Designing a nanobody against a peptidase M15A domain protein

The target is a peptidase M15A C-terminal domain-containing protein from a Deltaproteobacteria bacterium. The site the nanobody faces consists almost entirely of loops.

Target sequence: MVNWKYVKYFKPEEFDDPLYPGSGRLIDGVLLYMLVRLREETGWPIRPHHEVGGCVDVDGSHGHAENSYHLLENGAMAVDFHFITTASFREQFYAVCNAGFPGIGVYQDWAHPGFHVDRRPKNRTQIWKRENGKYIYILR

Starting nanobody, 116 residues: EVQLQASGGGLVQAGGSLRLSCAASRSLSDFNALGWYRQAPGKQRELVASILVYDYLNYPDSVKGRFAISRDNAENTVYLQMNSLKPEDTAVYYCNTKDPDPQRFWGQGTQVTVSS

This is the structural model for those sequences.
Amino acid sequence: MVNWKYVKYFKPEEFDDPLYPGSGRLIDGVLLYMLVRLREETGWPIRPHHEVGGCVDVDGSHGHAENSYHLLENGAMAVDFHFITTASFREQFYAVCNAGFPGIGVYQDWAHPGFHVDRRPKNRTQIWKRENGKYIYILR
Amino acid sequence: EVQLQASGGGLVQAGGSLRLSCAASRSLSDFNALGWYRQAPGKQRELVASILVYDYLNYPDSVKGRFAISRDNAENTVYLQMNSLKPEDTAVYYCNTKDPDPQRFWGQGTQVTVSS
């Protein structure tokens, strides 16, 4: 379990399932560490999308598929977020890619354009985007 | 491959208790989810109890307070203690695990029959 006493930049409630206060403590520790490093290296504040169920999903009630890494039963190894920055979206994308997440979704169609990142235990990095409701793989 | 062997089912009077066991062929620490499901005739399979990451316990309202899931890591075994049994608890009970891939594995079922 994450020792939140030593976690920079984030508090556990920023990852809560909105239906389960306190559930954000259950986020995957390696994923959290990668987010901390991303925040540190860019200097850009990171805003997790917990209020819409884009972090921990305790019971599958936020529209995630059975194999989603947001699900607690799958390890809670995914976070949706956006940056607070004046950097271009392309610069933001390169920063996310350089952080080494094995799963990266690019969502310019969200209310706050941003990224899905996950720690899928696959031997190949997957990067995709969504445009006009369609998924397009950038790297497979 | 994961093999899960469920046991402990049987016939019991209403108000009685039963304990189900599920022996896994691998360390329980390999899984992000350990659980019990049940299926009554003509109904869909439903979650009964699960142990998730960091030992977070999940129960539907229909069994909360009556059923308890637990595990013994040394024996690679998951348990379901069922108390205050009702006729509507009659079902085939299945143990289930999920690994980090994720991949779900099912055990064979064990019949629980609760008579009035």

All structures and binding effects here are predictions from modelled interfaces, and none is measured. Numbering runs sequentially along each chain rather than following an antibody scheme. Each trial alters the parent sequence, meaning the best binder so far.

Q: In the binder, Leu52 rests against target Leu72 and Glu73, while Asp101 hydrogen-bonds to target Tyr69 and Lys122 and forms a salt bridge with the latter. Do L52I and D101N together weaken binding?

A: Yes, predicted binding is far weaker, and the parent stays. No reliable bound arrangement emerges, so contacts cannot explain the loss, and neither substitution can be singled out.

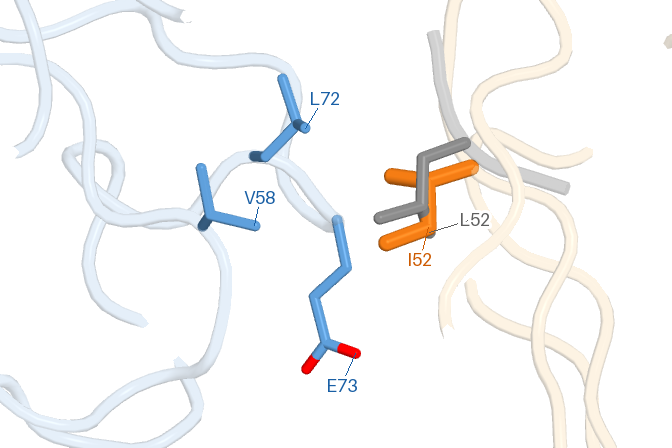
L52I near target Val58, Leu72 and Glu73, with the old side chain gray, the new one orange and target residues blue. Only one of the repeated predictions is pictured each time, with dashes for its possible hydrogen bonds; the text counts only contacts that most of the models share.

Q: Binder Asn58, in CDR2, makes no lasting contact with the target. Following N58L, how does binding compare with the parent's?

A: It is predicted to be better, and N58L is carried forward. Leucine reaches target Tyr20, Val58 and Asp59, probably extending the buried nonpolar surface.

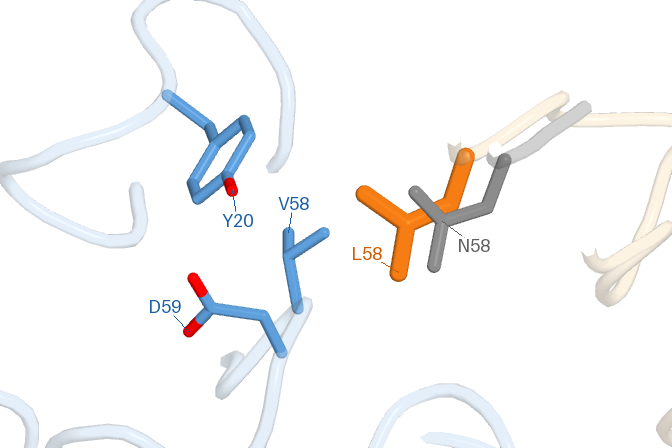
N58L with target Tyr20, Val58 and Asp59.

Q: Binder Tyr56, also in CDR2, lies against target Leu26, Val58 and Leu72. How does Y56M affect recognition?

A: Predicted recognition suffers greatly. Methionine keeps only target Val58, which binder Leu58 no longer touches. A flexible chain apparently cannot span this hydrophobic patch as the ring does.

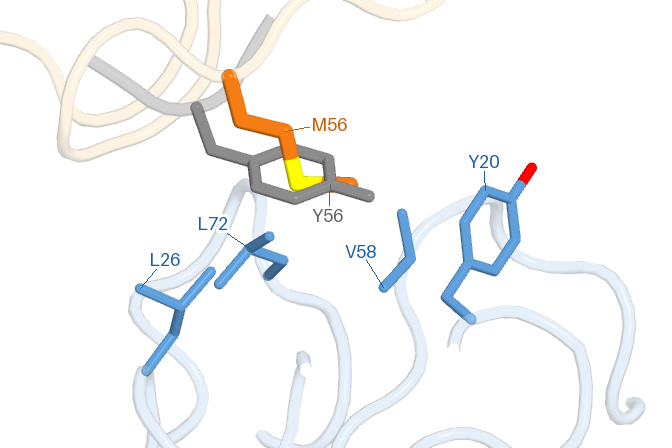
Y56M with target Tyr20, Leu26, Val58 and Leu72.

Q: Binder Ala33, in CDR1, touches target Glu73, and Pro102, in CDR3, meets target Asn67, Tyr69 and Asn74. Do A33Y and P102L weaken binding?

A: Yes, the predicted loss is large. Both positions keep their partners, but binder Lys98 stops packing against target Asn74, and binder Asp101 loses its backbone hydrogen bond to target Tyr69. Added bulk at either position may disturb the fit.

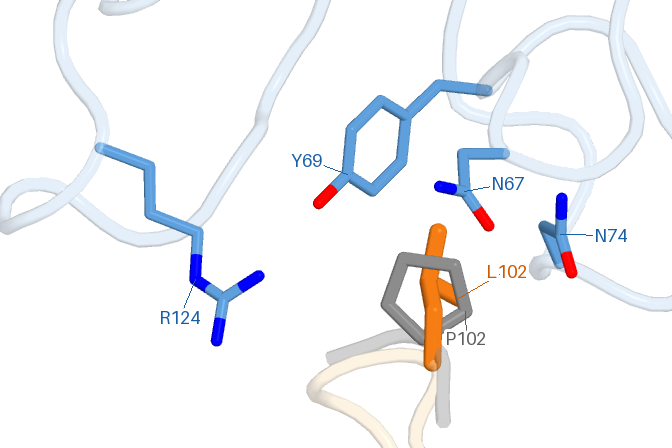
P102L with target Asn67, Tyr69, Asn74 and Arg124.

Q: Binder Tyr54, in CDR2, contacts target Met1 and the helical Leu26. How does Y54H compare with the parent?

A: It is predicted to bind better, and Y54H joins the parent sequence. Histidine touches the same residues, so the contacts do not explain the gain, though a smaller ring may fit more comfortably.

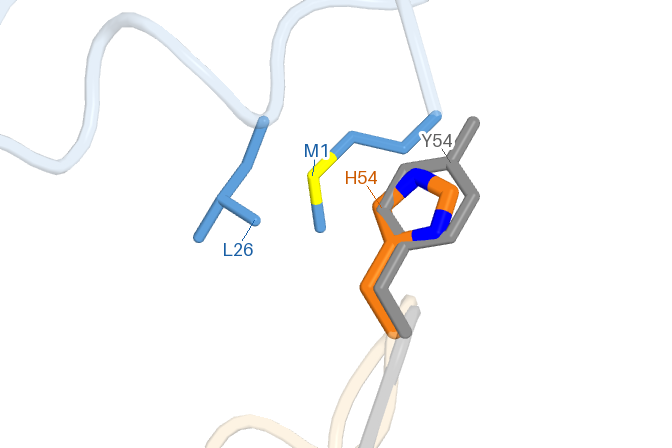
Y54H with target Met1 and Leu26.

Q: Binder Pro102 sits against target Asn67, Tyr69 and Asn74. What does P102M do to recognition?

A: Predicted recognition is essentially the same, so the parent stays. Methionine keeps those partners, while the Lys98 and Asp101 contacts that the binder lost with A33Y and P102L disappear again. Their loss therefore seems insufficient to explain that earlier drop.

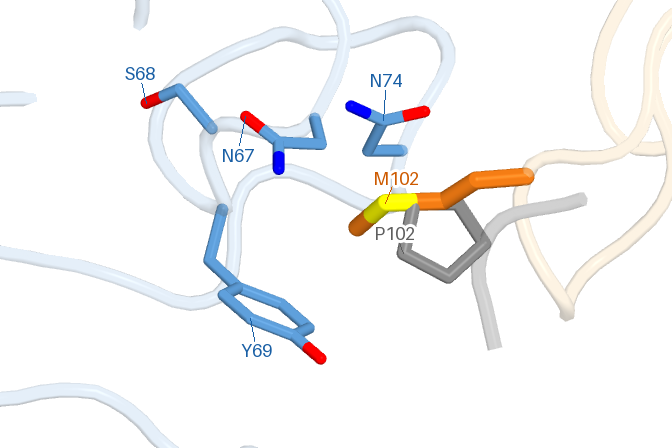
P102M with target Asn67, Ser68, Tyr69 and Asn74.

Q: Binder Val53, in CDR2, touches target Leu72. Does V53L weaken binding?

A: Yes, modelled binding weakens. Leucine keeps target Leu72 and adds Gly75, but its extra length may crowd that loop.

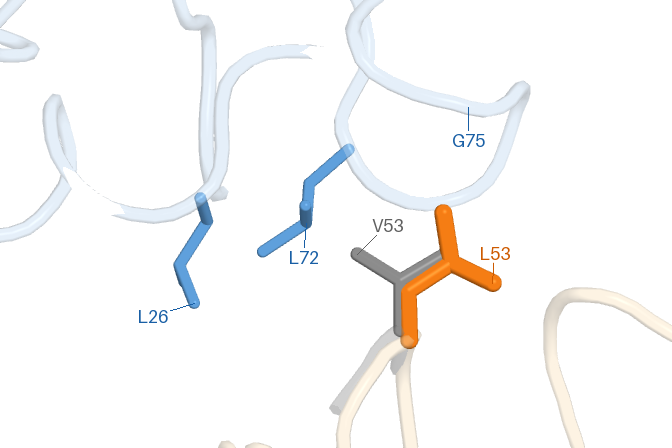
V53L with target Leu26, Leu72 and Gly75.

Q: Binder Tyr56 covers target Leu26, Val58 and Leu72. Following Y56R, how does the binder compare with the parent?

A: It is predicted to bind far worse and cannot be placed reliably on the target. A charged side chain probably suits this hydrophobic patch poorly.

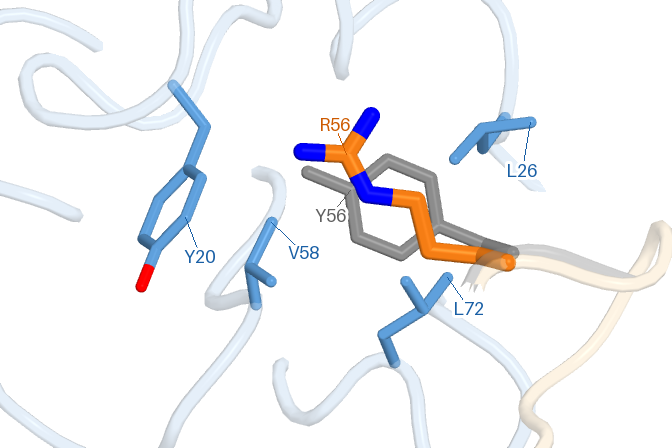
Y56R with target Tyr20, Leu26, Val58 and Leu72.

Q: Binder Asp101, in CDR3, pairs with the charge of target Lys122 and makes backbone hydrogen bonds to it and Tyr69. How does D101E affect recognition?

A: Computed recognition looks unchanged, and aspartate stays. Glutamate retains the salt bridge and the bond to target Tyr69, suggesting that either acid serves.

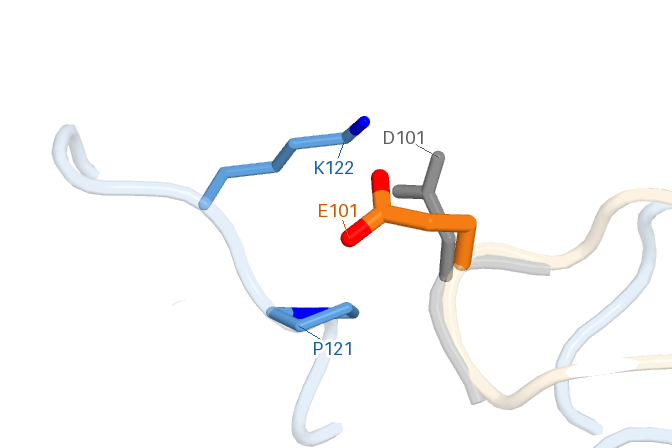
D101E with target Pro121 and Lys122.

Q: Binder Leu52, in CDR2, nestles against target Leu72 and Glu73. Does L52E weaken binding?

A: Yes, predicted binding falls sharply, and no dependable complex emerges. A likely reason is that glutamate trades hydrophobic packing for a negative charge beside target Glu73.

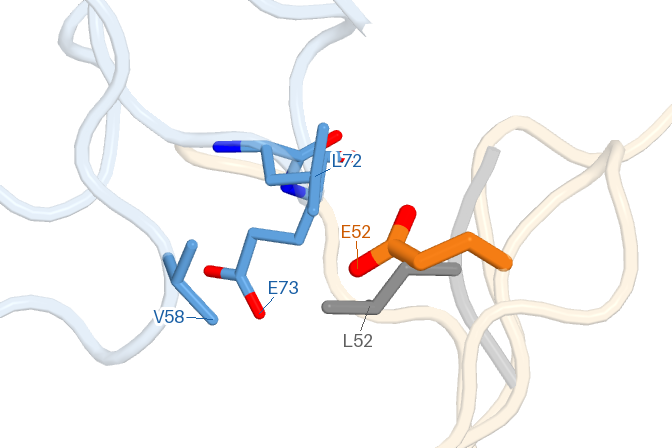
L52E laid onto the earlier design's pose, with target Val58, Leu72 and Glu73.

Q: In the current parent, Asn32 of CDR1 only grazes target Glu73, Asn74 and Gly75. How does N32P compare?

A: It is predicted to bind worse, although proline settles against target Glu73 and Asn74. Proline cannot donate hydrogen bonds and may constrain CDR1 unfavorably.

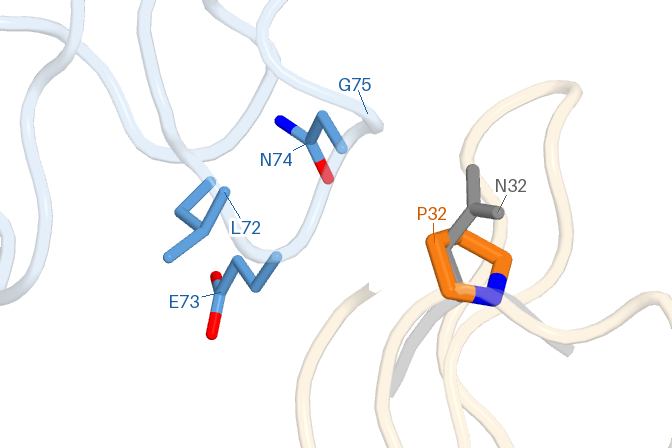
N32P with target Leu72, Glu73, Asn74 and Gly75.

Q: Binder Leu52 contacts target Leu72 and Glu73, and binder Asp101 bonds to target Tyr69 and Lys122. What do L52I and D101G do to recognition?

A: Predicted recognition suffers. Isoleucine keeps both partners, while glycine merely brushes target Tyr69 and Pro121. The missing salt bridge is a plausible cause, but the trial does not separate the substitutions.

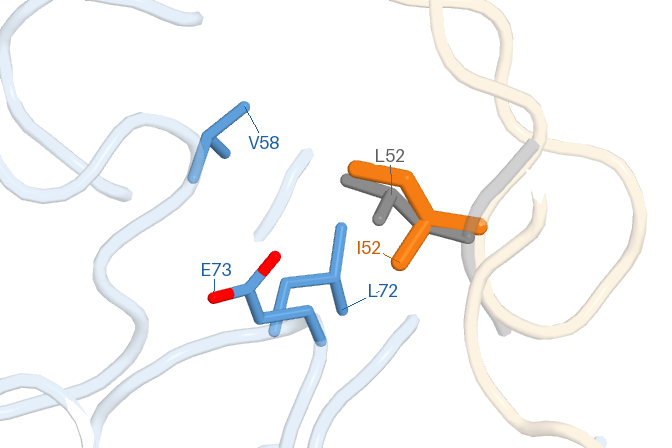
L52I with target Val58, Leu72 and Glu73.

Q: Binder Val53 touches target Leu72, and binder Pro102 meets target Asn67, Tyr69 and Asn74. Do V53P and P102M weaken binding?

A: No, they strengthen predicted binding, and both are carried forward. Each position keeps its partners, and binder Asn32 gains a hydrogen bond to the backbone of target Glu73, while the contacts lost with P102M alone are lost again. Since P102M made little difference in the same parent, the gain points to Pro53, perhaps by stiffening CDR2, either alone or in concert with Met102.

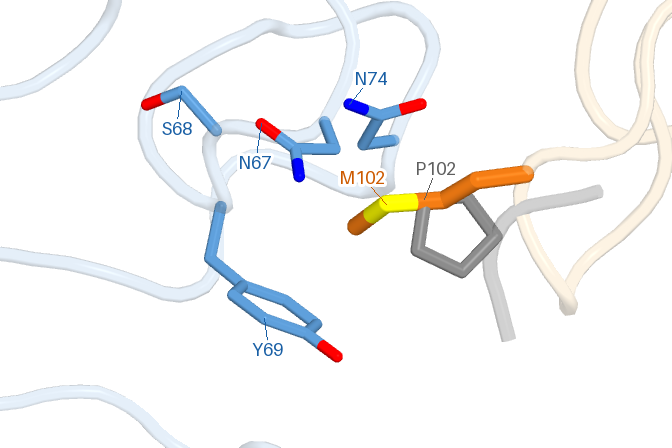
P102M with target Asn67, Ser68, Tyr69 and Asn74.

Q: Binder Ala33 lies against target Glu73. Following A33R, how does binding compare with the parent's?

A: It is predicted to be far worse. Arginine forms a salt bridge with target Glu73, but binder Leu58 loses target Val58. The long side chain may displace the binder, outweighing the favorable charge pair.

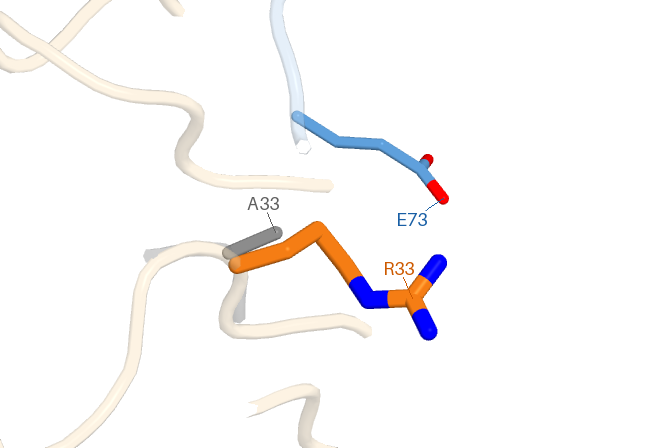
A33R with target Glu73.

Q: Binder Ala33 and Leu52 both touch target Glu73, and Leu52 also meets target Leu72. How do A33W and L52I affect recognition?

A: Modelled recognition suffers greatly. Tryptophan keeps target Glu73, while isoleucine exchanges it for target Val58. Binder Leu58 loses target Tyr20, and binder Lys98 stops packing against target Glu73. Crowding at position 33 would fit the earlier trials, though L52I may contribute.

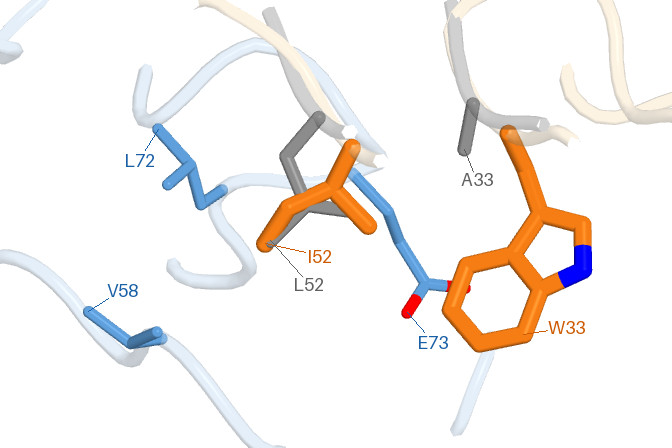
L52I and A33W with target Val58, Leu72 and Glu73.

Q: Binder Arg104, in CDR3, forms a salt bridge with target Glu73. Does R104S weaken binding?

A: Yes, it is predicted to. Serine finds no stable partner, and losing the charge pair probably explains the decline.

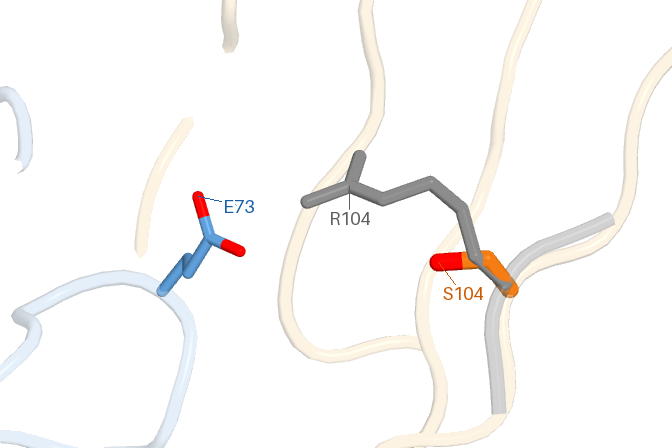
R104S with target Glu73.

Q: Binder Pro53 touches target Leu72, and binder His54 meets target Met1 and Leu26. Following P53Y and H54V, how does the binder compare?

A: It is predicted to bind far worse than the parent. Tyrosine reaches target Leu72 and Gly75, while valine makes no consistent contact. Crowding at 53, lost ring packing at 54, or both could be responsible.

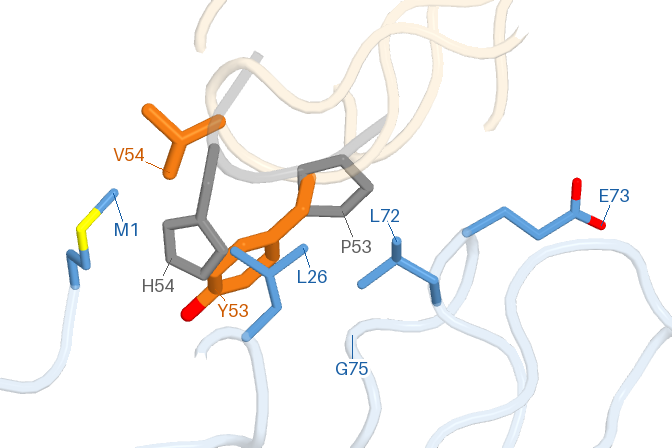
P53Y and H54V with target Met1, Leu26, Leu72, Glu73 and Gly75.

Q: Binder Pro53 rests on target Leu72. What does P53L do to recognition?

A: Predicted recognition suffers. Leucine again adds target Gly75, and binder Leu52 loses target Glu73. As with V53L, a longer side chain seems to fit less well.

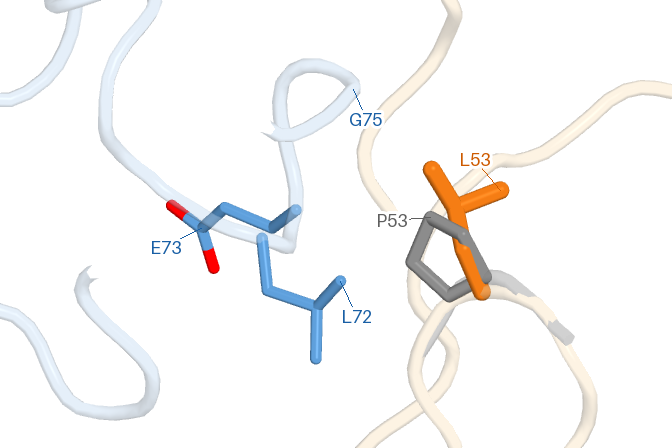
P53L with target Leu72, Glu73 and Gly75.

The best design carries V53P, Y54H, N58L and P102M. It is predicted to bind far better than the starting nanobody, with a confidently modelled interface.

Final sequence: EVQLQASGGGLVQAGGSLRLSCAASRSLSDFNALGWYRQAPGKQRELVASILPHDYLLYPDSVKGRFAISRDNAENTVYLQMNSLKPEDTAVYYCNTKDPDMQRFWGQGTQVTVSS

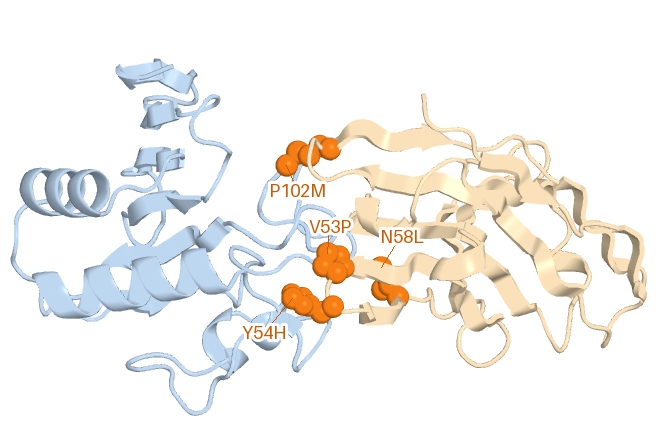
The final complex, with the target pale blue, the binder pale orange and side chains that differ from the start as orange spheres.

The predictions favor a CDR2 that covers the target's hydrophobic patch around Leu26, Val58 and Leu72. In the binder, that means leucine at 52, compact proline at 53, histidine at 54, tyrosine at 56, and leucine at 58 to reach target Tyr20.

Around target Glu73, they favor the binder's hydrogen-bonding Asn32, small Ala33 and positive Arg104, alongside Lys98, whose salt bridge no substitution tests directly. Binder position 101 appears to suit an acid, which pairs with target Lys122 in earlier designs and Arg124 in the final one. Position 102 accepts proline or methionine.

The predictions argue against charge at binder positions 52 and 56, giving up the ring at 56, bulk at 33 or 53, proline at 32 and removing the charge at 104. An added contact, even a salt bridge, seems to help only when the surrounding fit is preserved.